Mutations in a minibinder against TlyA

Our target is the 16S/23S rRNA (cytidine-2'-O)-methyltransferase TlyA from Alphaproteobacteria.

Target sequence: MKKLKKRLDEILVERNITQSRTKAQAMIMAGEVYVEDKKITKSGLNFFVNSKIIIKKFEKEWVSRGAIKLLKAINYFKIDLVDKICLDLGASTGGFTQVMLQNKAKKIYSIDVGKNQLNEKLLKEKKIVNIEKTNARYLNVELIKEEIDILVCDVSFISLKKVIKPNLCFLKDRAKIITLVKPQFEGKRKDLNKGVIKNSNVHHRICEDIKNWIKIECNSDLLGMVESPIKGPKGNKEFFIAAEYYK

Starting minibinder: MTAEERIAELAERLAKGEKLSKDEALDLIDGSIMALIDFMDKNGEFDDEGLLRVFYEMAAMRGKVMEGEELSPEEKQQLADFGQNILERIEEHR

The predicted pose of the binder on its target:
């Protein structure tokens, strides 16, 4: 009997488990492929074409794309979240909150104007203080029991300036501000085409305005800017700006 | 040394059982996260639930390293494998 070996990702395609090597590679990287009862996460490893292969998909609760946005920002800016007290403005379903929790934040105040937005798994976490149906512009000082080390902001349909400024009073000296700039909510109506700003010069102007505002009105030193890896729902480009706040 | 070469070096050392320093482990994890983002962007896979789960697992590993907690043997193998996958992808796409 002829024993032929091939790359695992090729075997998955040949068996019609996936339609492409790219999808096979994604499945392998995700830890869903077992060969001879062993989990294999290396896509280019060779196996006998008749090897026993089991696909074991994990059925987990919802995973937020918002998590990818913040994870890129904290890596790019080298943010240390360990044992930090965090304020999440515009928490929504909790993508940012989850990343901060997994990066060992001490406590996270998750603020959203909506009701029942935060994912059920996060509601069970003792480190998370869920403050819903609350406009972050008017956050009650009695709800924030501690000074904040890290403020993150991901709001829609309102300028980030209107949300961040009122919350500066909660920040420690040298606190980090990490905010997502959504140009479609910061620019003038004339710059929009069906809710989208495509002009890169407009993006630059808006980002420069926000940078200057953070420096002057928030008394902060800029750490930098990076484009978000994921565009907004209508294809709008988004940008992270990080800064260090001084009281 | 390129970011990809750094990832490959650290992944190989980890696969051989070497204990990485805190900064070395962070370089490997953070580099792997950035490489995965690039892969997903180029392939339009940002909605792939399995790959999104990898991001959450990497965030947890990052937290462990930042606290000085040892990664499990399974986590170390996963991280080492991820580095090799990145290297192979570079060679394929040039």
């Amino acid at each position: 009997m002829k024993k032929l070996k091939k790359r695992l990702d090729e075997i998955l395609v040949e068996r019609n488990i996936t339609q492409s090597r790219t999808k096979a590679q994604a499945m392998i990287m995700a830890g869903e492929v077992y060969v001879e009862d062993k989990k294999i996460t290396k896509s280019g490893l060779n196996f006998f074409v008749n090897s026993k292969i089991i696909i074991k998909k994990f059925e987990k609760e919802w995973v937020s794309r918002g998590a990818i946005k913040l994870l890129k920002a904290i890596n790019y800016f080298k943010i240390d979240l360990v044992d930090k007290i965090c304020l999440d403005l515009g928490a929504s379903t909790g993508g940012f909150t989850q990343v901060m929790l997994q990066n060992k934040a001490k406590k996270i105040y998750s603020i959203d104007v909506g009701k029942n937005q935060l994912n059920e798994k996060l509601l069970k976490e003792k480190k998370i203080v869920n403050i819903e149906k609350t406009n972050a512009r008017y956050l009650n000082v009695e709800l924030i029991k501690e000074e904040i080390d890290i403020l993150v902001c991901d709001v829609s349909f309102i300028s980030l300036k209107k949300v961040i400024k009122p919350n500066l009073c909660f920040l420690k000296d040298r606190a980090k501000i990490i905010t997502l700039v959504k140009p479609q909510f910061e620019g003038k109506r004339k710059d929009l085409n069906k809710g989208v700003i495509k002009n890169s010069n407009v993006h630059h102007r808006i980002c420069e305005d926000i940078k200057n505002w953070i420096k002057i009105e928030c008394n902060s030193d800029l750490l930098g800017m990076v484009e978000s890896p994921i565009k907004g729902p209508k294809g709008n480009k988004e940008f992270f700006i990080a800064a260090e706040y001084y009281k | 040394m390129t970011a990809e070469e750094r990832i490959a070096e650290l992944a190989e050392r980890l696969a051989k059982g070497e204990k990485l320093s805190k900064d070395e482990a962070l370089d490997l994890i953070d580099g792997s996260i950035m490489a995965l983002i690039d892969f997903m962007d180029k392939n339009g896979e940002f909605d792939d639930e399995g790959l999104l789960r990898v991001f959450y697992e990497m965030a947890a590993m990052r937290g462990k390293v930042m606290e000085g907690e040892e990664l499990s043997p399974e986590e170390k193998q996963q991280l080492a494998d991820f580095g090799q996958n990145i290297l192979e992808r570079i060679e394929e796409h040039r």

All structures and binding outcomes here are predictions from a computer model of the interface, not measurements.

If we make the mutation Asp81→Gln, in the binder's fourth helix, the binder is predicted to bind about equally well. Either side chain hydrogen bonds to target Thr41 and rests against it, although glutamine gives up a contact with target Lys42. The negative charge therefore seems dispensable. The starting design remains the parent sequence, the best so far, on which the next step builds.

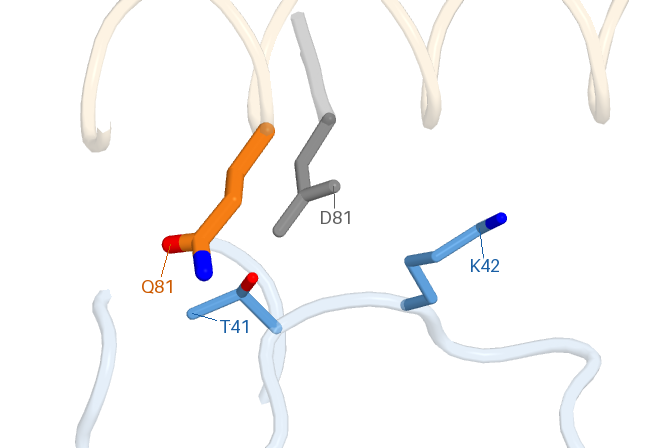
Asp81→Gln beside target Thr41 and Lys42, with the old side chain in gray, the new one in orange and the target's residues in blue. Dashes in these pictures mark polar contacts in a single prediction; only those that persist from model to model count as bonds in the text.

Ala59→Ser, in the third helix, leaves us with a stronger predicted binder. Alanine only grazes target Leu71, Gln102 and Asn103, whereas serine sits against the leucine and hydrogen bonds to both of the others. Its hydroxyl probably supplies a partner for these polar residues while adding very little bulk. Ser59 joins the parent sequence.

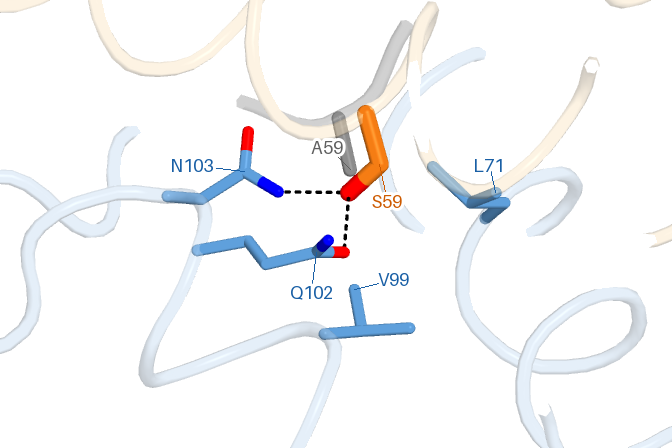
Ala59→Ser with target Leu71, Val99, Gln102 and Asn103.

The variant Ile33→Lys, in the second helix, shows a loss of predicted affinity. Isoleucine lies against target Leu71, a pairing of hydrophobic side chains. With lysine, the model cannot place the binder reliably, so we have no new contacts to inspect. The cost of burying a charge against leucine is a plausible cause, and we keep Ile33.

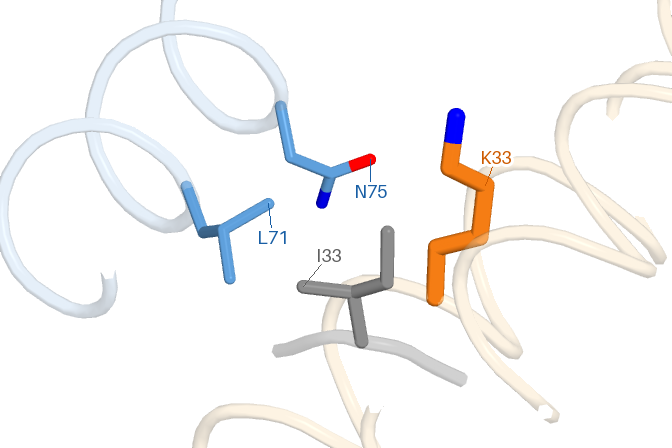
Ile33→Lys with target Leu71 and Asn75.

If we make Ile37→Ser, one turn along that helix, the binder is expected to bind about as well as the parent sequence. Isoleucine touches target Ile68, Lys72 and Pro229, a patch that serine scarcely reaches. Salt bridges appear elsewhere, from binder Asp48 to target Lys23 and from binder Arg53 to target Glu61, and may offset the lost packing. The mutation is not carried forward.

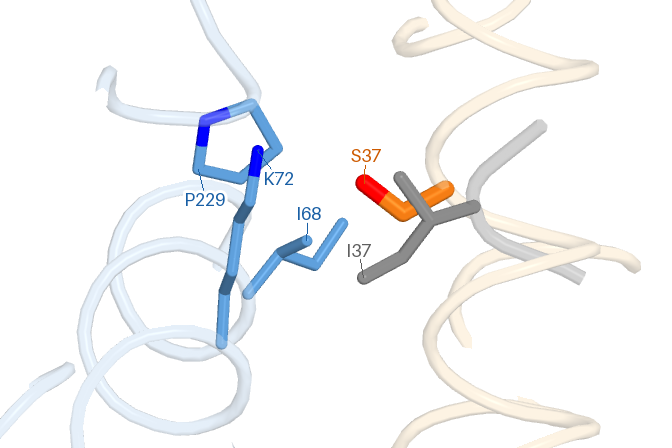
Ile37→Ser with target Ile68, Lys72 and Pro229.

Arg62→Leu, in the third helix, leaves a far weaker binder in the prediction. Arginine leans on target Ile74 and hydrogen bonds to target Asn103. The leucine variant has no trustworthy bound structure, but a shorter, purely hydrocarbon side chain cannot make that bond, which suggests that reach and a polar tip matter here. Arg62 stays.

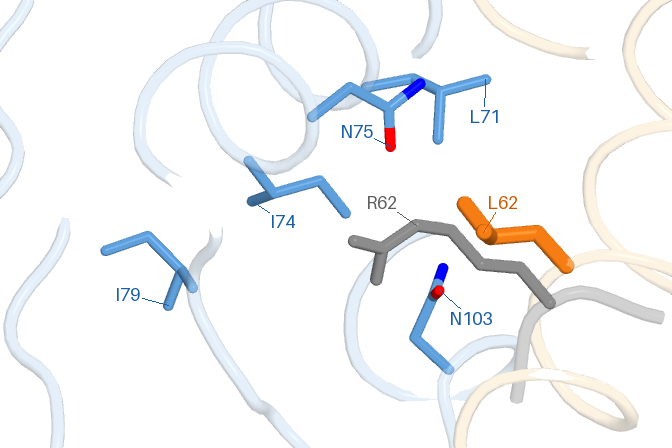
Arg62→Leu with target Leu71, Ile74, Asn75, Ile79 and Asn103.

Back in the second helix, the variant Ile37→Glu brings a large loss of predicted affinity. Isoleucine's contacts with target Ile68, Lys72 and Pro229 give way to an arrangement too uncertain to read. Since serine is tolerated, lost packing alone is an unlikely explanation. More probably, a carboxylate suits this largely nonpolar patch poorly, despite the nearby lysine. We retain Ile37.

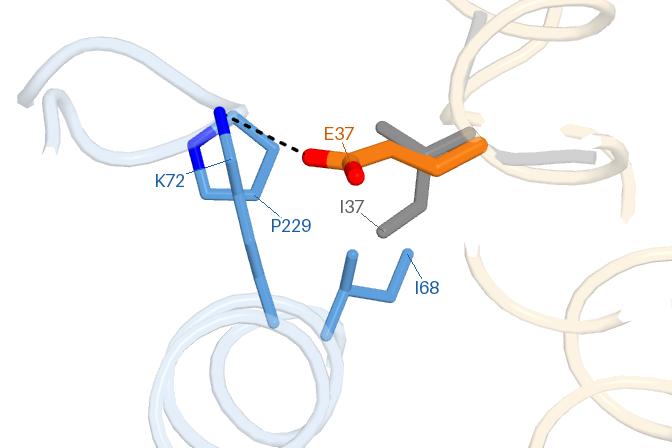
Ile37→Glu with target Ile68, Lys72 and Pro229.

If we make Arg62→Pro, the binder is predicted to bind less well. Proline only brushes target Asn75 and Asn103, without arginine's hydrogen bond to the latter or its packing against target Ile74. It may also strain the binder's third helix, although the contacts do not explain why it costs less than leucine. Both replacements point to a need for the long polar side chain, which we keep.

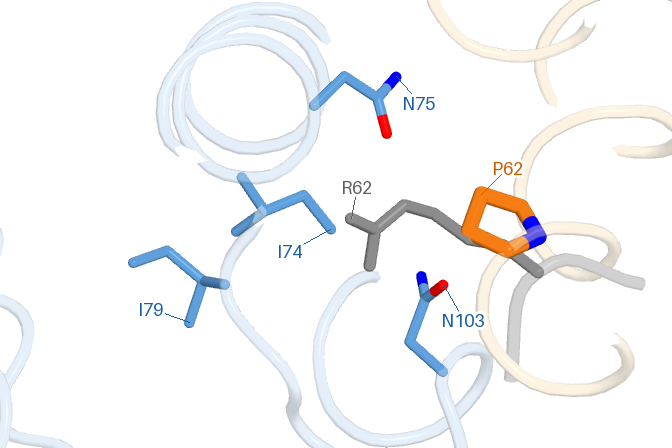
Arg62→Pro with target Ile74, Asn75, Ile79 and Asn103.

Glu74→Arg, in the fourth helix, leaves the design a weaker predicted binder. Glutamate forms a salt bridge with target Lys39, and arginine puts a positive charge beside that same lysine. Turning attraction into repulsion is the likely cause, even with a new bridge elsewhere between binder Asp48 and target Lys23. The parent sequence is unchanged.

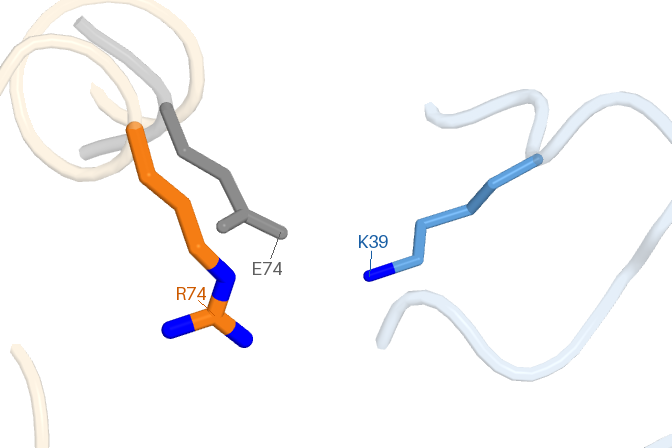
Glu74→Arg with target Lys39.

The variant Met66→Lys, in the third helix, comes out about level in predicted affinity. Methionine rests against target Asp80, and so does lysine. You might expect a salt bridge between those opposite charges, but none appears in the model, which may be why the added charge brings no clear benefit. We stay with Met66.

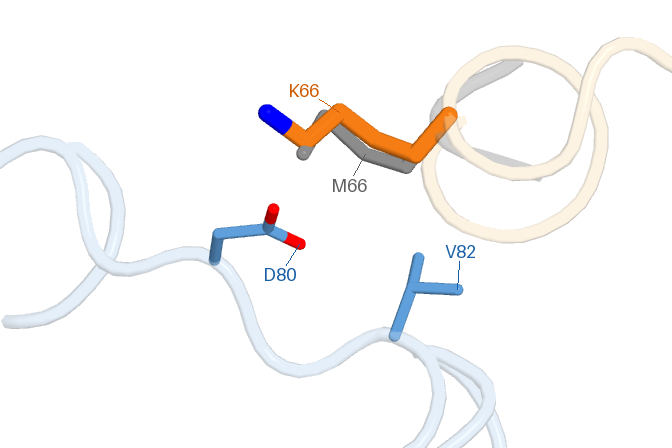
Met66→Lys with target Asp80 and Val82.

If we make Phe55→Leu, also in the third helix, the binder is predicted to bind far better. Both side chains contact target Ile68 and Leu71, so the visible differences lie around them. Binder Leu52 gains packing and a backbone hydrogen bond with target Trp62, and binder Phe46 gains a backbone hydrogen bond to target Arg65, while some packing against target Val63 and Gln98 is lost. The smaller leucine may let this region settle more comfortably. Leu55 enters the parent sequence.

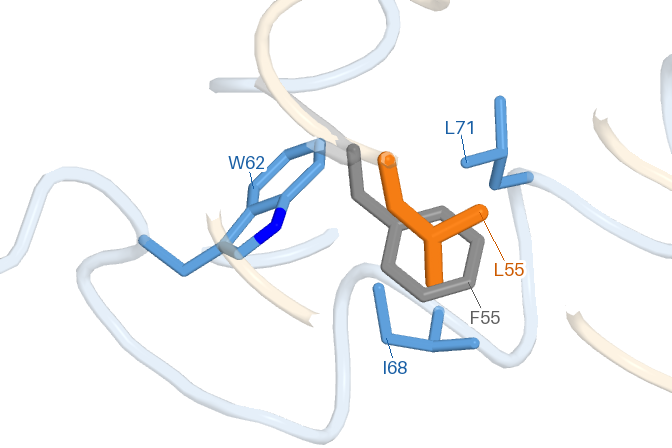
Phe55→Leu with target Trp62, Ile68 and Leu71.

Asp41→Gln, in the second helix, leaves us with a stronger binder in the model. Old and new side chains both lie against target Pro229, and nothing shifts elsewhere, so the contacts do not explain this step. A neutral amide may be easier to hold beside a nonpolar ring than a carboxylate, but that is conjecture. We carry Gln41 forward.

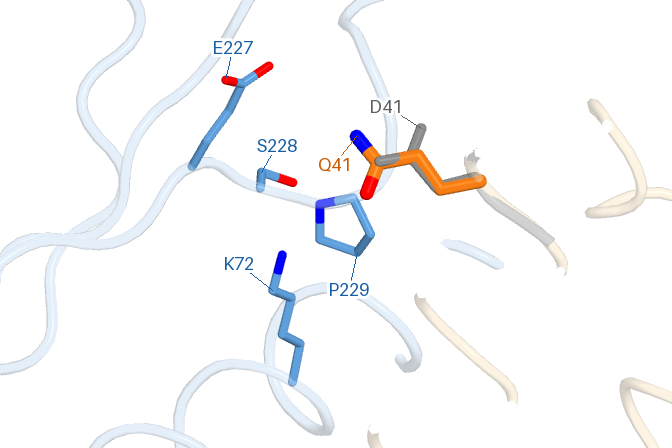
Asp41→Gln with target Lys72, Glu227, Ser228 and Pro229.

The variant Phe46→Ser, in the loop between the second and third helices, gives a drop in computed affinity. Phenylalanine covers target Ile68, Pro229 and Ile230 and makes a backbone hydrogen bond to target Arg65. Serine keeps only glancing contact with Arg65 and Pro229, and binder Leu52 also loses its packing with target Trp62. This hydrophobic surface seems to need a substantial side chain, and Phe46 stays.

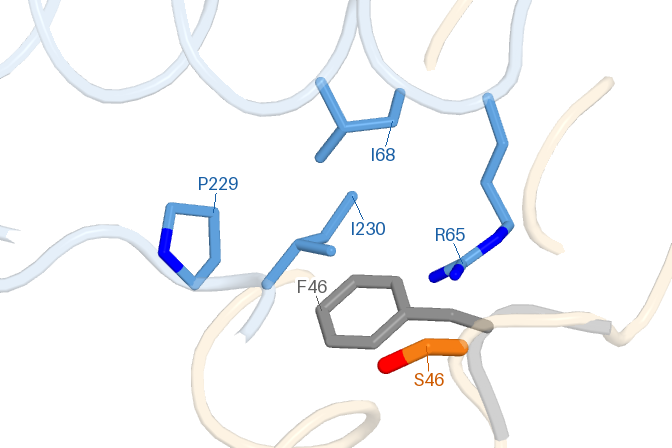
Phe46→Ser with target Arg65, Ile68, Pro229 and Ile230.

If we make Arg89→Leu, in the fourth helix, the binder is expected to bind better. Arginine touches target Thr22 and hydrogen bonds to its backbone, whereas leucine settles against target Gln25. Exposed hydrogen bonds compete with water and can be worth little, so a compact, helix-friendly side chain may be the better bargain. Leu89 becomes part of the parent sequence.

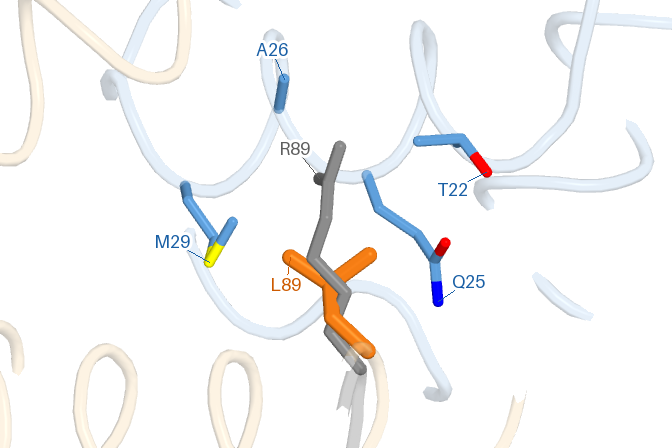
Arg89→Leu with target Thr22, Gln25, Ala26 and Met29.

Gly50→Met, early in the third helix, leaves a much weaker predicted binder. Glycine lies just within reach of target Ala26 and Ala30, and methionine presses against target Lys23 and Ala26. Although other contacts form, binder Ile33, Ile37 and Phe46 lose their packing with target Leu71, Ile68 and Pro229, respectively. The added bulk probably levers the binder away from that hydrophobic surface. We keep the glycine.

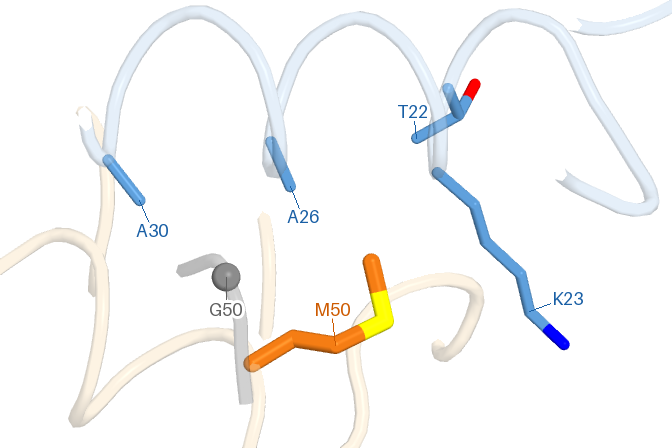
Gly50→Met with target Thr22, Lys23, Ala26 and Ala30.

The variant Ser59→Gln, further along that helix, shows a large fall in predicted affinity. Serine by now nestles against target Trp62 and Leu71 while hydrogen bonding to target Gln102 and Asn103. Glutamine still touches Leu71 and Gln102 but makes neither bond, and binder Asp30 and Arg62 lose hydrogen bonds to target Asn75 and Ile74, respectively. Glutamine appears too long for this site, while alanine lacks the hydroxyl. Ser59 remains.

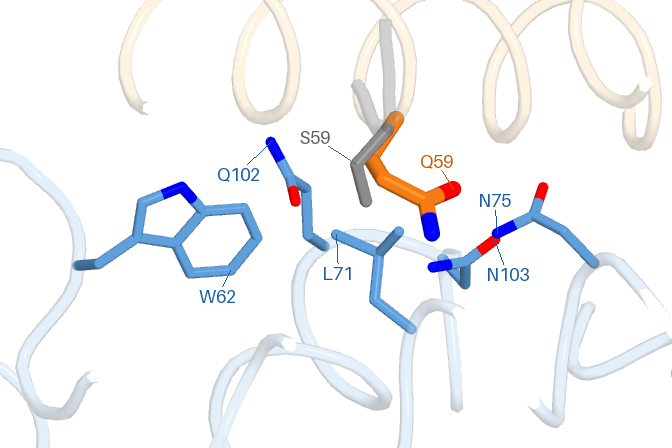
Ser59→Gln with target Trp62, Leu71, Asn75, Gln102 and Asn103.

The best design of the series is thus Asp41→Gln/Phe55→Leu/Ala59→Ser/Arg89→Leu. It is predicted to bind far better than the start, and its interface is modelled with confidence.

Final sequence: MTAEERIAELAERLAKGEKLSKDEALDLIDGSIMALIDFMQKNGEFDDEGLLRVLYEMSAMRGKVMEGEELSPEEKQQLADFGQNILELIEEHR

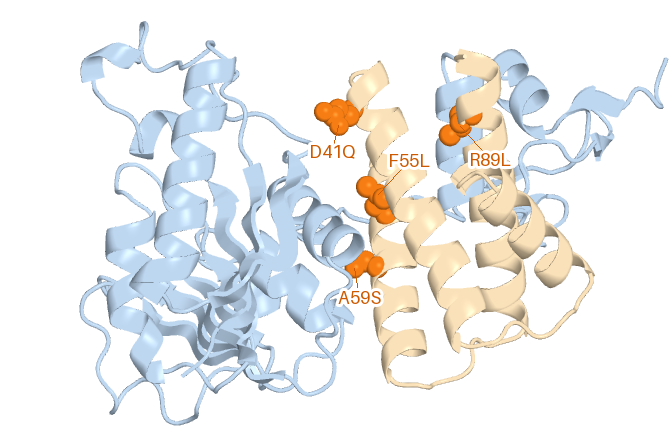
The final complex, with the target in pale blue, the binder in pale orange and the side chains that differ from the start as orange spheres.

So what does this target want from a binder? The predictions favor hydrophobic side chains of suitable size over target Ile68, Leu71, Pro229 and Ile230: isoleucine at binder position 33, phenylalanine at 46 and, especially, leucine rather than phenylalanine at 55. They also favor neutral glutamine at 41, beside target Pro229, and leucine at 89, against target Gln25.

Among polar contacts, they favor a small hydroxyl at binder position 59 for target Gln102 and Asn103, arginine at 62 to reach target Asn103 and the backbone of Ile74 and Ile79, and an acid at 74 facing target Lys39. There is some freedom, since serine at binder position 37, lysine at 66 and glutamine at 81 each change little.

What the predictions disfavor in the binder is charge against the hydrophobic patch, as with lysine at 33 or glutamate at 37, along with a positive charge at 74, a small polar residue at 46, and leucine or proline at 62. They also strongly disfavor extra bulk at 50 and 59, where the target appears to leave room only for a small residue.